The NS2B-NS3 protease, which flaviviruses use to cut their polyprotein, poses a mixed chemical problem. The site combines exposed strand backbone, hydrophobic side chains and acidic residues, so a binder must cover greasy patches while satisfying the polar groups beside them.

The target sequence is: MGSSHHHHHHSSGLVPAGSHMGPGKSVDMYIERAGDITWEKDAEVTGNSPRLDVALDESGDFSLVEEDGPPMREIILGGGGSGGGGSGALWDVPAPKEVKKGETTDGVYRVMTRRLLGSTQVGVGVMQEGVFHTMWHVTKGAALRSGEGRLDPYWGDVKQDLVSYCGPWKLDAAWDGLSEVQLLAVPPGERARNIQTLPGIFKTKDGDIGAVALDYPAGTSGSPILDKCGRVIGLYGNGVVIKNGSYVSAITQGKREEETPVECFEPSMLKKK

The starting design, a 67-residue minibinder with three helices, is: MKKLSPLRVAELRYLLDTGQLRAYLKPPDRFSDGTPISPEDREAIIERGIKKIRAFLDAVEKERKKQ

Computed backbone of the complex, before any changes:
Amino acid sequence: MGSSHHHHHHSSGLVPAGSHMGPGKSVDMYIERAGDITWEKDAEVTGNSPRLDVALDESGDFSLVEEDGPPMREIILGGGGSGGGGSGALWDVPAPKEVKKGETTDGVYRVMTRRLLGSTQVGVGVMQEGVFHTMWHVTKGAALRSGEGRLDPYWGDVKQDLVSYCGPWKLDAAWDGLSEVQLLAVPPGERARNIQTLPGIFKTKDGDIGAVALDYPAGTSGSPILDKCGRVIGLYGNGVVIKNGSYVSAITQGKREEETPVECFEPSMLKKK
Amino acid sequence: MKKLSPLRVAELRYLLDTGQLRAYLKPPDRFSDGTPISPEDREAIIERGIKKIRAFLDAVEKERKKQ
Repeated sequence: MGSSHHHHHHSSGLVPAGSHMGPGKSVDMYIERAGDITWEKDAEVTGNSPRLDVALDESGDFSLVEEDGPPMREIILGGGGSGGGGSGALWDVPAPKEVKKGETTDGVYRVMTRRLLGSTQVGVGVMQEGVFHTMWHVTKGAALRSGEGRLDPYWGDVKQDLVSYCGPWKLDAAWDGLSEVQLLAVPPGERARNIQTLPGIFKTKDGDIGAVALDYPAGTSGSPILDKCGRVIGLYGNGVVIKNGSYVSAITQGKREEETPVECFEPSMLKKK
Repeated sequence: MKKLSPLRVAELRYLLDTGQLRAYLKPPDRFSDGTPISPEDREAIIERGIKKIRAFLDAVEKERKKQ
């Protein structure tokens, strides 16, 4: 059991954050491709009842009864790994011993973890432009396997509940505020499928957000939400149960970085404010 | 004129244009004097509400085109 007596050998500085997966030596989270990301013509329509109430008085004058939610940046949904998050120590990135190329085909992928008698899906993510995108709470910044390859976190932010692997965030489309969207849902143990819905509007302390009132198992977090052109306008899975008992998920989108290199993944789990 | 965010305006227009708006309207159960509202009066309130919402959306969209 080599302790840190080899740290002089190959690298210095930070090490990956610890998790139940453990940095550097054995990665028990891996991804497997679940399909292409496309808009489905004639997709099933579910939840085509946006989350608003329109109160009328006896004259027919209207007002909106709006649902308030907690500020999105303060909500961390546990998609099976909730609670304290990844609070491990900082580690050097392990020197590559034998790195084999993993699959990087654009598409939607399941995020799996090894269990005693098989594998369990803990989330979903999007591969685009060689970068893997998912929600922070799915992986907590742990490295991933893709086949024999290894994907290292590149950027992440616990408050936004987002993380990208092998590069900076590459998704940048947005909901137009008008059109129906599709959740390309990849529930655990089920085939990927497109569900069409009209997003609702919810107040947060940071303004109004678009959100979908679609309720899927926790392992569905990270599934992409699409516009009609098949562009990913955000990820599903950062949501709340609102006052009427319904679950709503924000359309959570990061910020694309092209011109300025994004700093490598910060060990924000050790930088508490 | 009532001020709604652009996303709420889009939501109301979608529901109106697709015929789904009625399911989201909540008329009162009683008049201001406490008298129960009959089914016929409830329907009339709903019809007036839809007309007022349509007029509101038309006005908002007209103002947006002027900008």

Every structure and outcome here is a computed prediction, not a laboratory measurement. Each design mutates the best so far, called the baseline, and is compared with it.

## Design 1

What happens with E11Q in helix 1, Q20H in helix 2 and K26R in the following loop? The predicted effect is large and positive, and all three mutations enter the baseline.

The binder's Q11 leaves target L52 for L178 and L198. Where glutamine made no steady contact, H20 packs against target V45 and E180 and hydrogen bonds to E180. R26 trades a salt bridge with target D53 for a hydrogen bond to the G47 backbone, keeping its backbone pairing with V54 and L56. The binder's Y14 also gains contacts with target S179 and E180. Removing a negative charge near this acidic patch may help, but no mutation is tested alone.

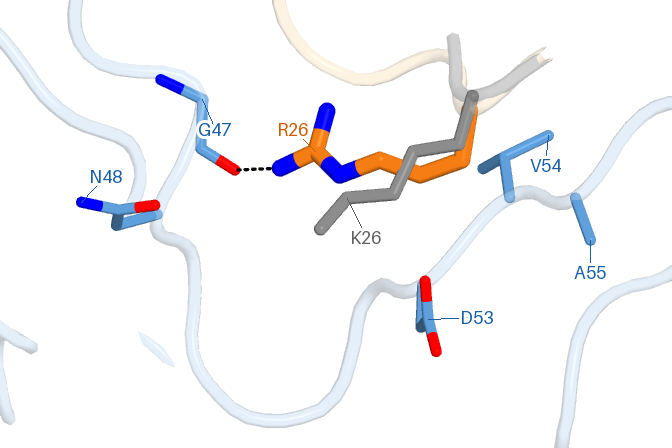
K26R near target G47 and D53, with the old binder laid onto the new pose, the old side chain gray, the new one orange and target residues blue. These views use one predicted model apiece and draw its polar contacts as dashes; the discussion ignores those that don't recur across predictions.

## Design 2

How do the aromatic mutations L25F, R26W and I53F fare? The predicted effect is strongly negative. No reliable pose emerges, so the new contacts are unknown. In the baseline, loop residues L25 and R26 lie along target V54 and L56, while I53 in helix 3 meets target F62. Larger rings may crowd these places.

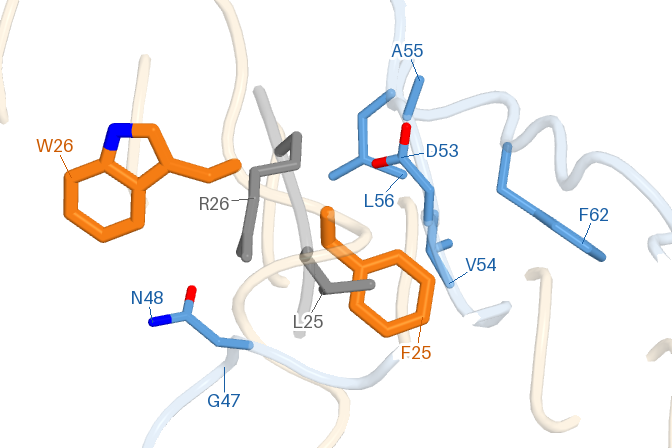
R26W and L25F, laid onto the baseline pose, near target G47, V54 and L56.

## Design 3

What about Q11T, F31L in the long loop and K52L in helix 3? Together they have a large negative predicted effect, and the binder cannot be placed with confidence. Leucine cannot reproduce K52's salt bridge to target D61 or its hydrogen bond to the S59 backbone. The smaller T11 and L31 might also lose packing on target L178 and E58, respectively.

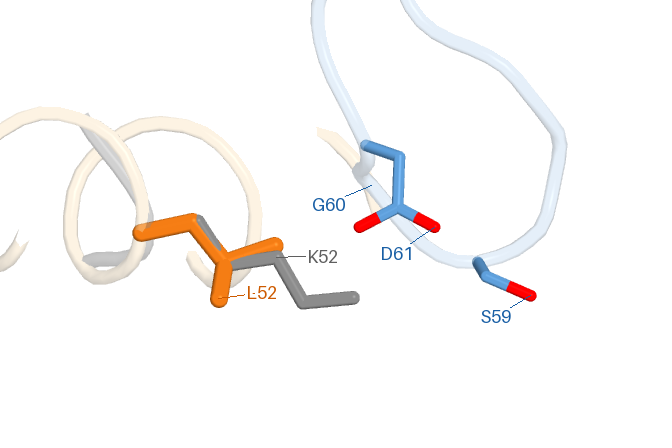
K52L, laid onto the baseline pose, near target S59, G60 and D61.

## Design 4

What follows from K2M near the N-terminus, Q11E, H20Q and the loop mutation I37V? The predicted effect is negative by a wide margin, with no trustworthy pose. Two mutations restore starting residues, returning a negative charge to binder position 11 and removing the histidine that bonds to target E180. These reversals are plausible causes, though the other two mutations cloud the comparison.

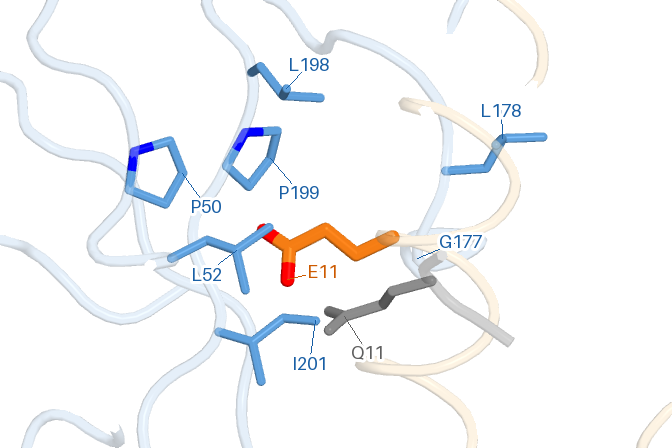
Q11E near target L178, L198 and I201.

## Design 5

How does the binder respond to L12F in helix 1, S32T in the long loop and I45L in helix 3? The predicted effect is plainly negative. F12 packs against target L52, V54 and L64, which leucine only grazed, and T32 keeps serine's hydrogen bonds to target E58. L45, however, shifts from target L56 toward S59. Losing that hydrophobic partner may outweigh the added packing.

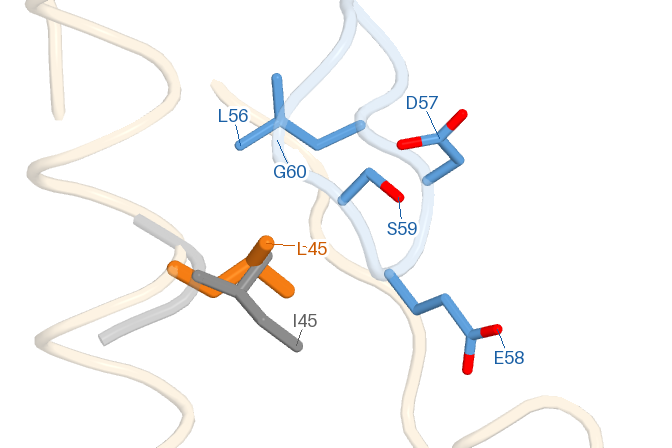
I45L near target L56, E58 and S59.

## Design 6

What do L25I, K52E and the helix 3 mutation F56Y bring? Their predicted effect is strongly negative. I25 and Y56 keep their predecessors' packing partners, but E52 puts a negative charge beside target D61, where lysine formed a salt bridge. Repulsion is the likeliest explanation, although the binder's K2 and R26 also lose hydrogen bonds to the target backbone.

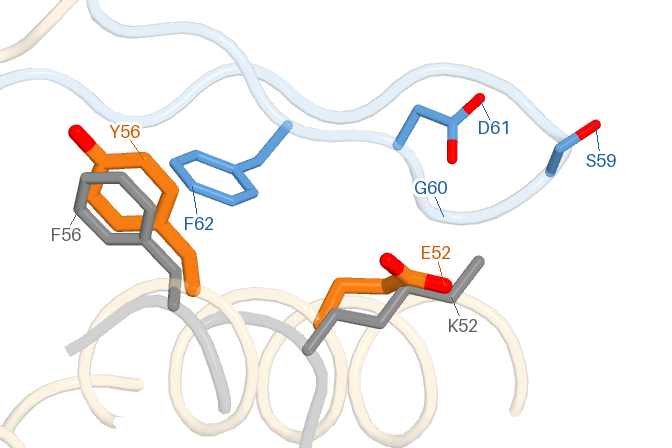
K52E and F56Y near target D61 and F62.

## Design 7

What comes of Q11R, A23T in helix 2 and P28R in the long loop? A clearly negative effect is predicted. Yet R11 adds packing on target I201 and a hydrogen bond to the P199 backbone, T23 packs on target V45 and T46, and R28 forms a salt bridge with target E58. These gains do not explain the result. One possibility is that the loop misses proline's rigidity.

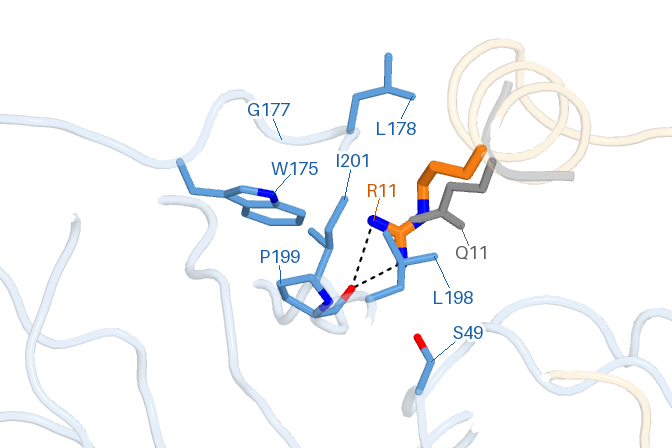
Q11R near target L178, L198, P199 and I201.

## Design 8

Suppose L7N in helix 1 accompanies F31M and S32L? The predicted effect is plainly negative. N7 only brushes target I201, against which leucine packed. M31 still rests on target E58, but L32 loses the side-chain hydrogen bond to it and keeps only the backbone one. A polar group beside a greasy residue and a greasy group beside an acid could both be costly.

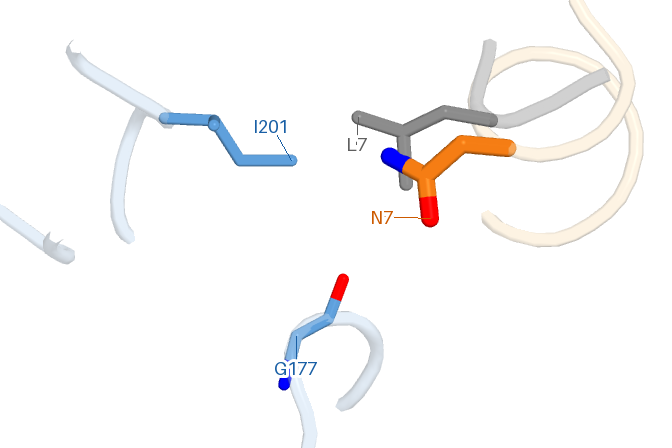
L7N near target G177 and I201.

## Design 9

How does Q11R fare alongside L15V, also in helix 1, and R26M? The predicted effect is large and negative. R11 again bonds to the target's P199 backbone, but now loses L178. V15 meets target L52 instead of E180. M26 keeps the strand pairing and packs on target D53, but cannot make arginine's side-chain hydrogen bond to G47. The binder's R8 also lets go of the target's R51 backbone, so the cost may be spread widely.

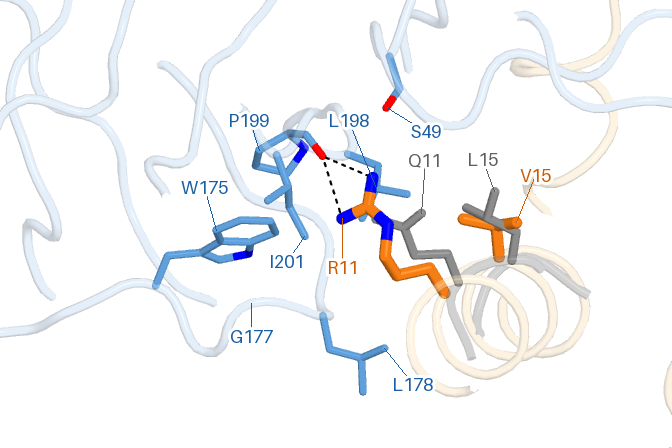
Q11R and L15V, with target L178, L198 and P199.

## Design 10

What if R8K in helix 1 and Y24S in helix 2 join I45T and I53Q? The predicted effect is heavily negative, and no dependable pose results. The baseline's Y24 packs against target V45, G47, S49 and L198, and hydrogen bonds to E180 and the backbones of T46 and L198. Serine is too short to span these. The helix 3 mutations also put polar groups where isoleucines met target L56 and F62.

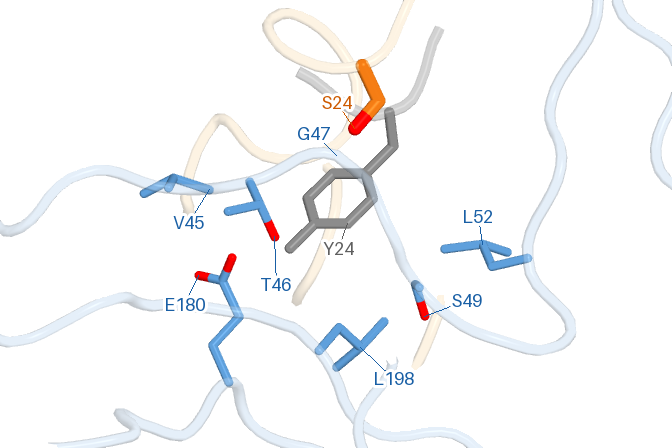
Y24S, laid onto the baseline pose, near target V45, E180 and L198.

## Design 11

Where do K2M, A23Q, I37V and the helix 3 mutation E43D lead? The predicted effect is clearly positive, and all four are carried into the baseline.

M2 keeps packing on target F62 while giving up lysine's hydrogen bond to its backbone. Q23 rests against target V45, which alanine scarcely reached. Binder positions 37 and 43 make no steady contact before or after, and L7 loses target I201. The added V45 packing may help, but the contacts explain the gain only partly. Since K2M and I37V are accepted here, the reversals in design 4 look more suspect.

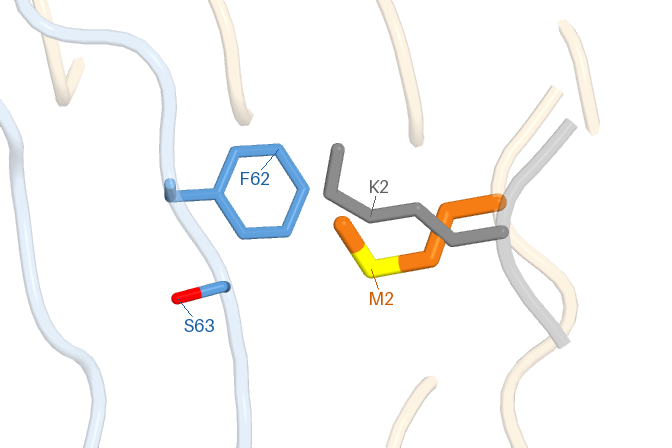
K2M near target F62 and S63.

## Design 12

What do Q23I, Y24S and P28V do to this baseline? Their predicted effect is strongly negative, with no credible pose. The replaced residues include the tyrosine bridging target V45, E180 and L198, its neighbor on V45, and the proline on target D57. Y24S is shared with design 10, which points toward the tyrosine without isolating it.

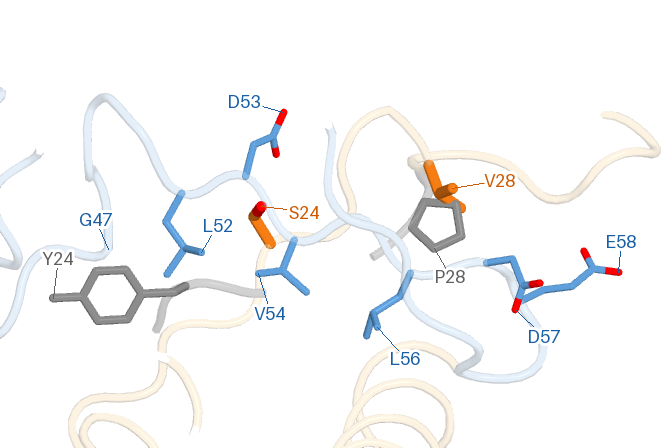
Q23I's companions Y24S and P28V, laid onto the baseline pose, near target G47, L52 and D57.

## Design 13

How do the loop mutations L25Y, P27I and F31W turn out? The prediction is a large negative effect. Y25 and W31 keep their predecessors' partners, and I27 packs on target L56, which proline hardly touched. Elsewhere, some contacts form, while the binder's M2, R8 and L15 lose packing on target F62, L64 and E180, respectively. Local contacts offer no explanation, but a bulkier loop may shift the whole binder.

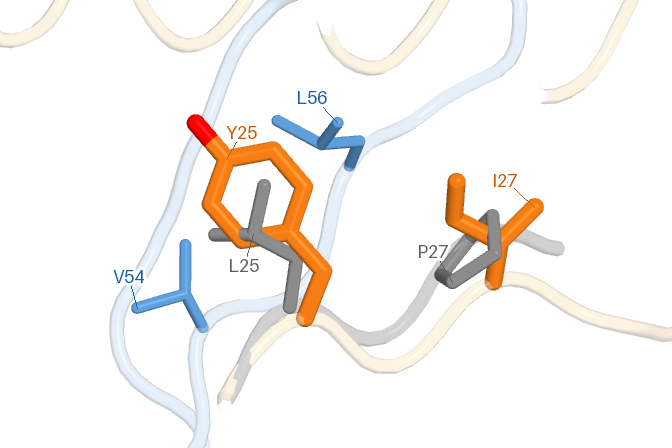
L25Y and P27I near target V54 and L56.

## Design 14

What results from Q11L, Y24K and F31N? The predicted effect is sharply negative. K24 loses the tyrosine's network and makes only backbone hydrogen bonding with target V54. L11 moves from target L178 to L52, N31 nearly leaves target E58, and the binder's Y14 releases target S179 and E180. Helix 1 gains contacts with target D208, but these apparently do not compensate.

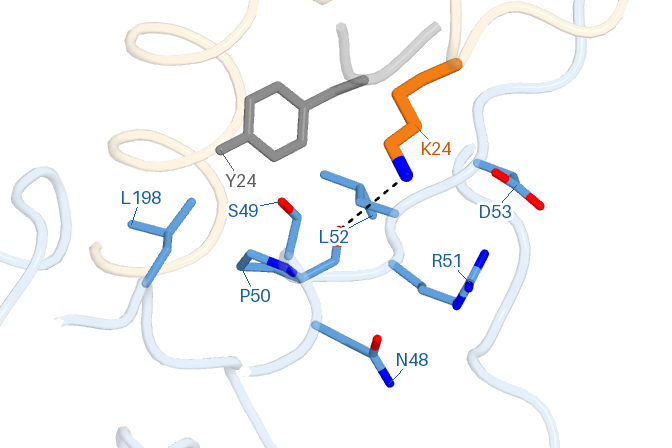
Y24K near target S49, L52 and L198.

## Design 15

What about Y24H with P28D, F31N and K52M? Here the predicted effect is large and negative, and the pose is too uncertain to read. Histidine lacks tyrosine's reach, D28 brings an acid to a position beside target D57, and methionine cannot form the salt bridge with target D61. Any of these could contribute.

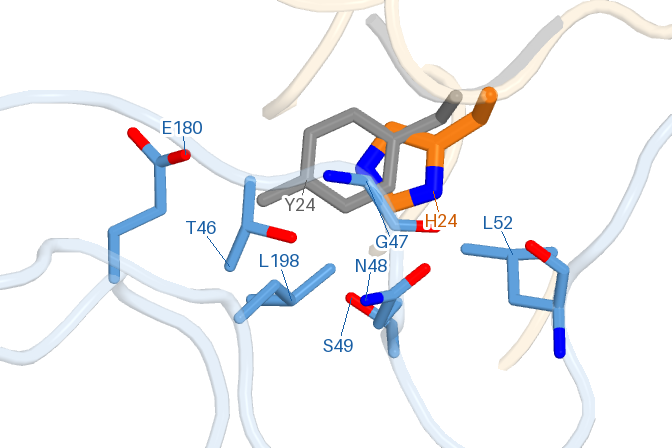
Y24H near target T46, E180 and L198.

## Design 16

How does the combination of L4D near the N-terminus, R8Y, H20P and Y24K fare? It has a strongly negative predicted effect, without a reliable pose. The baseline's L4 and R8 both pack on target L64, a poor partner for aspartate. Proline cannot supply H20's hydrogen bond to target E180 and may distort helix 2, which also loses its tyrosine.

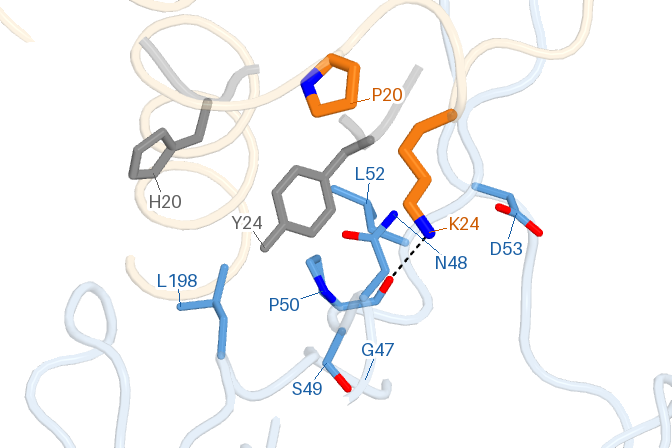
Y24K and H20P, with target G47, S49 and L198.

## Design 17

What happens with H20F, Y24W and L25F? The effect is predicted to be heavily negative, and the binder finds no convincing placement. Binder positions 20 and 24 stay aromatic, but phenylalanine cannot hydrogen bond to target E180, and tryptophan lacks tyrosine's hydroxyl. A ring alone may not suffice, though F25 could also crowd target V54 and L56.

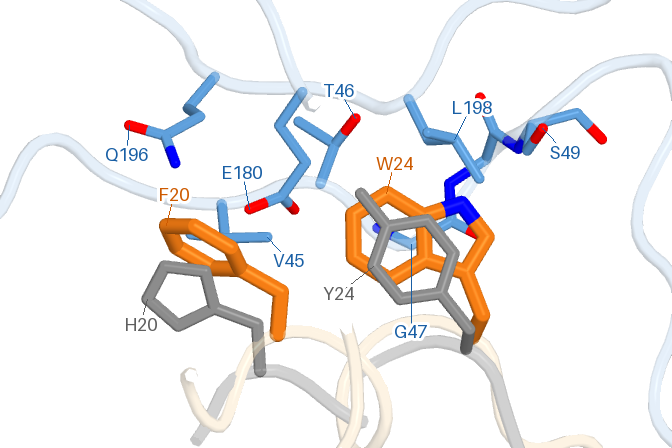
Y24W and H20F, laid onto the baseline pose, near target V45, E180 and L198.

## Design 18

And how do Y24H, S32G and K52E fare together? The predicted effect is large and negative. H24 packs on target S49 and bonds to the backbones of G47, L52 and V54, but loses V45, E180 and L198. G32 keeps only backbone hydrogen bonding to target E58, and E52 again sits near the like charge of target D61. A new salt bridge from R26 to target D53 seems insufficient to offset these changes.

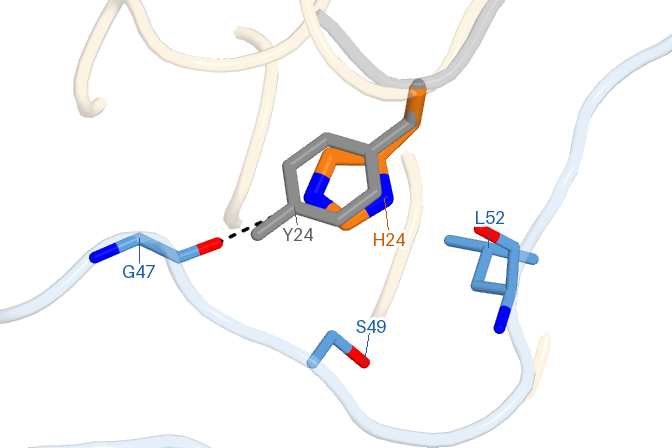
Y24H near target G47, S49 and L52, with the old binder laid onto the new pose.

## What the target wants

Design 11 is the best overall, with a confidently modelled interface and a large predicted improvement over the start. It carries K2M, E11Q, Q20H, A23Q, K26R, I37V and E43D.

Its sequence is: MMKLSPLRVAQLRYLLDTGHLRQYLRPPDRFSDGTPVSPEDRDAIIERGIKKIRAFLDAVEKERKKQ

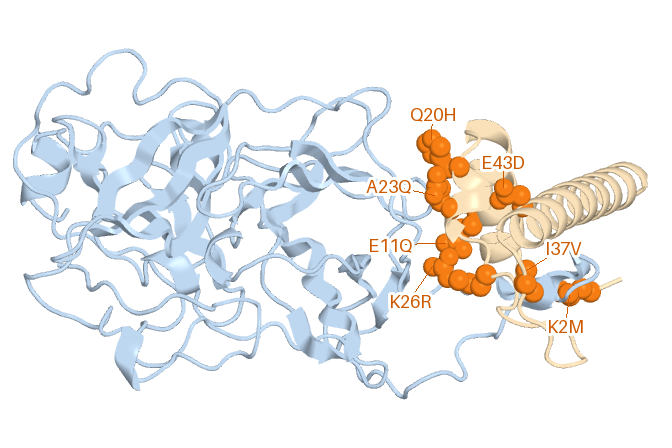
The final complex, with the target pale blue, the binder pale orange and side chains that differ from the start as orange spheres.

The predictions favor a binder that pairs its backbone with target V54 and L56 through position 26, with a modest aliphatic residue such as L25 alongside. Around target V45 and E180, they favor rings that can also hydrogen bond, namely H20 and Y24, with the binder's Y14 and Q23 nearby. Every design replacing Y24 fares much worse. Neutral glutamine at binder position 11 appears to suit target L178.

For the target's acidic turn, the predictions favor a hydroxyl at binder position 32 beside E58, R48 bonding to the turn's backbone, and a positive K52 beside D61. Hydrophobic binder residues cover the rest: I45 on target L56, L4 on target L64, and M2, I53 and F56 on target F62.

They disfavor an acid facing target D61, bulky rings at binder position 25, replacement of the loop's prolines, and hydrophobic swaps that remove hydrogen bonds. Because mutations always come in groups, these preferences remain inferences, and extra contacts alone do not ensure better predicted binding.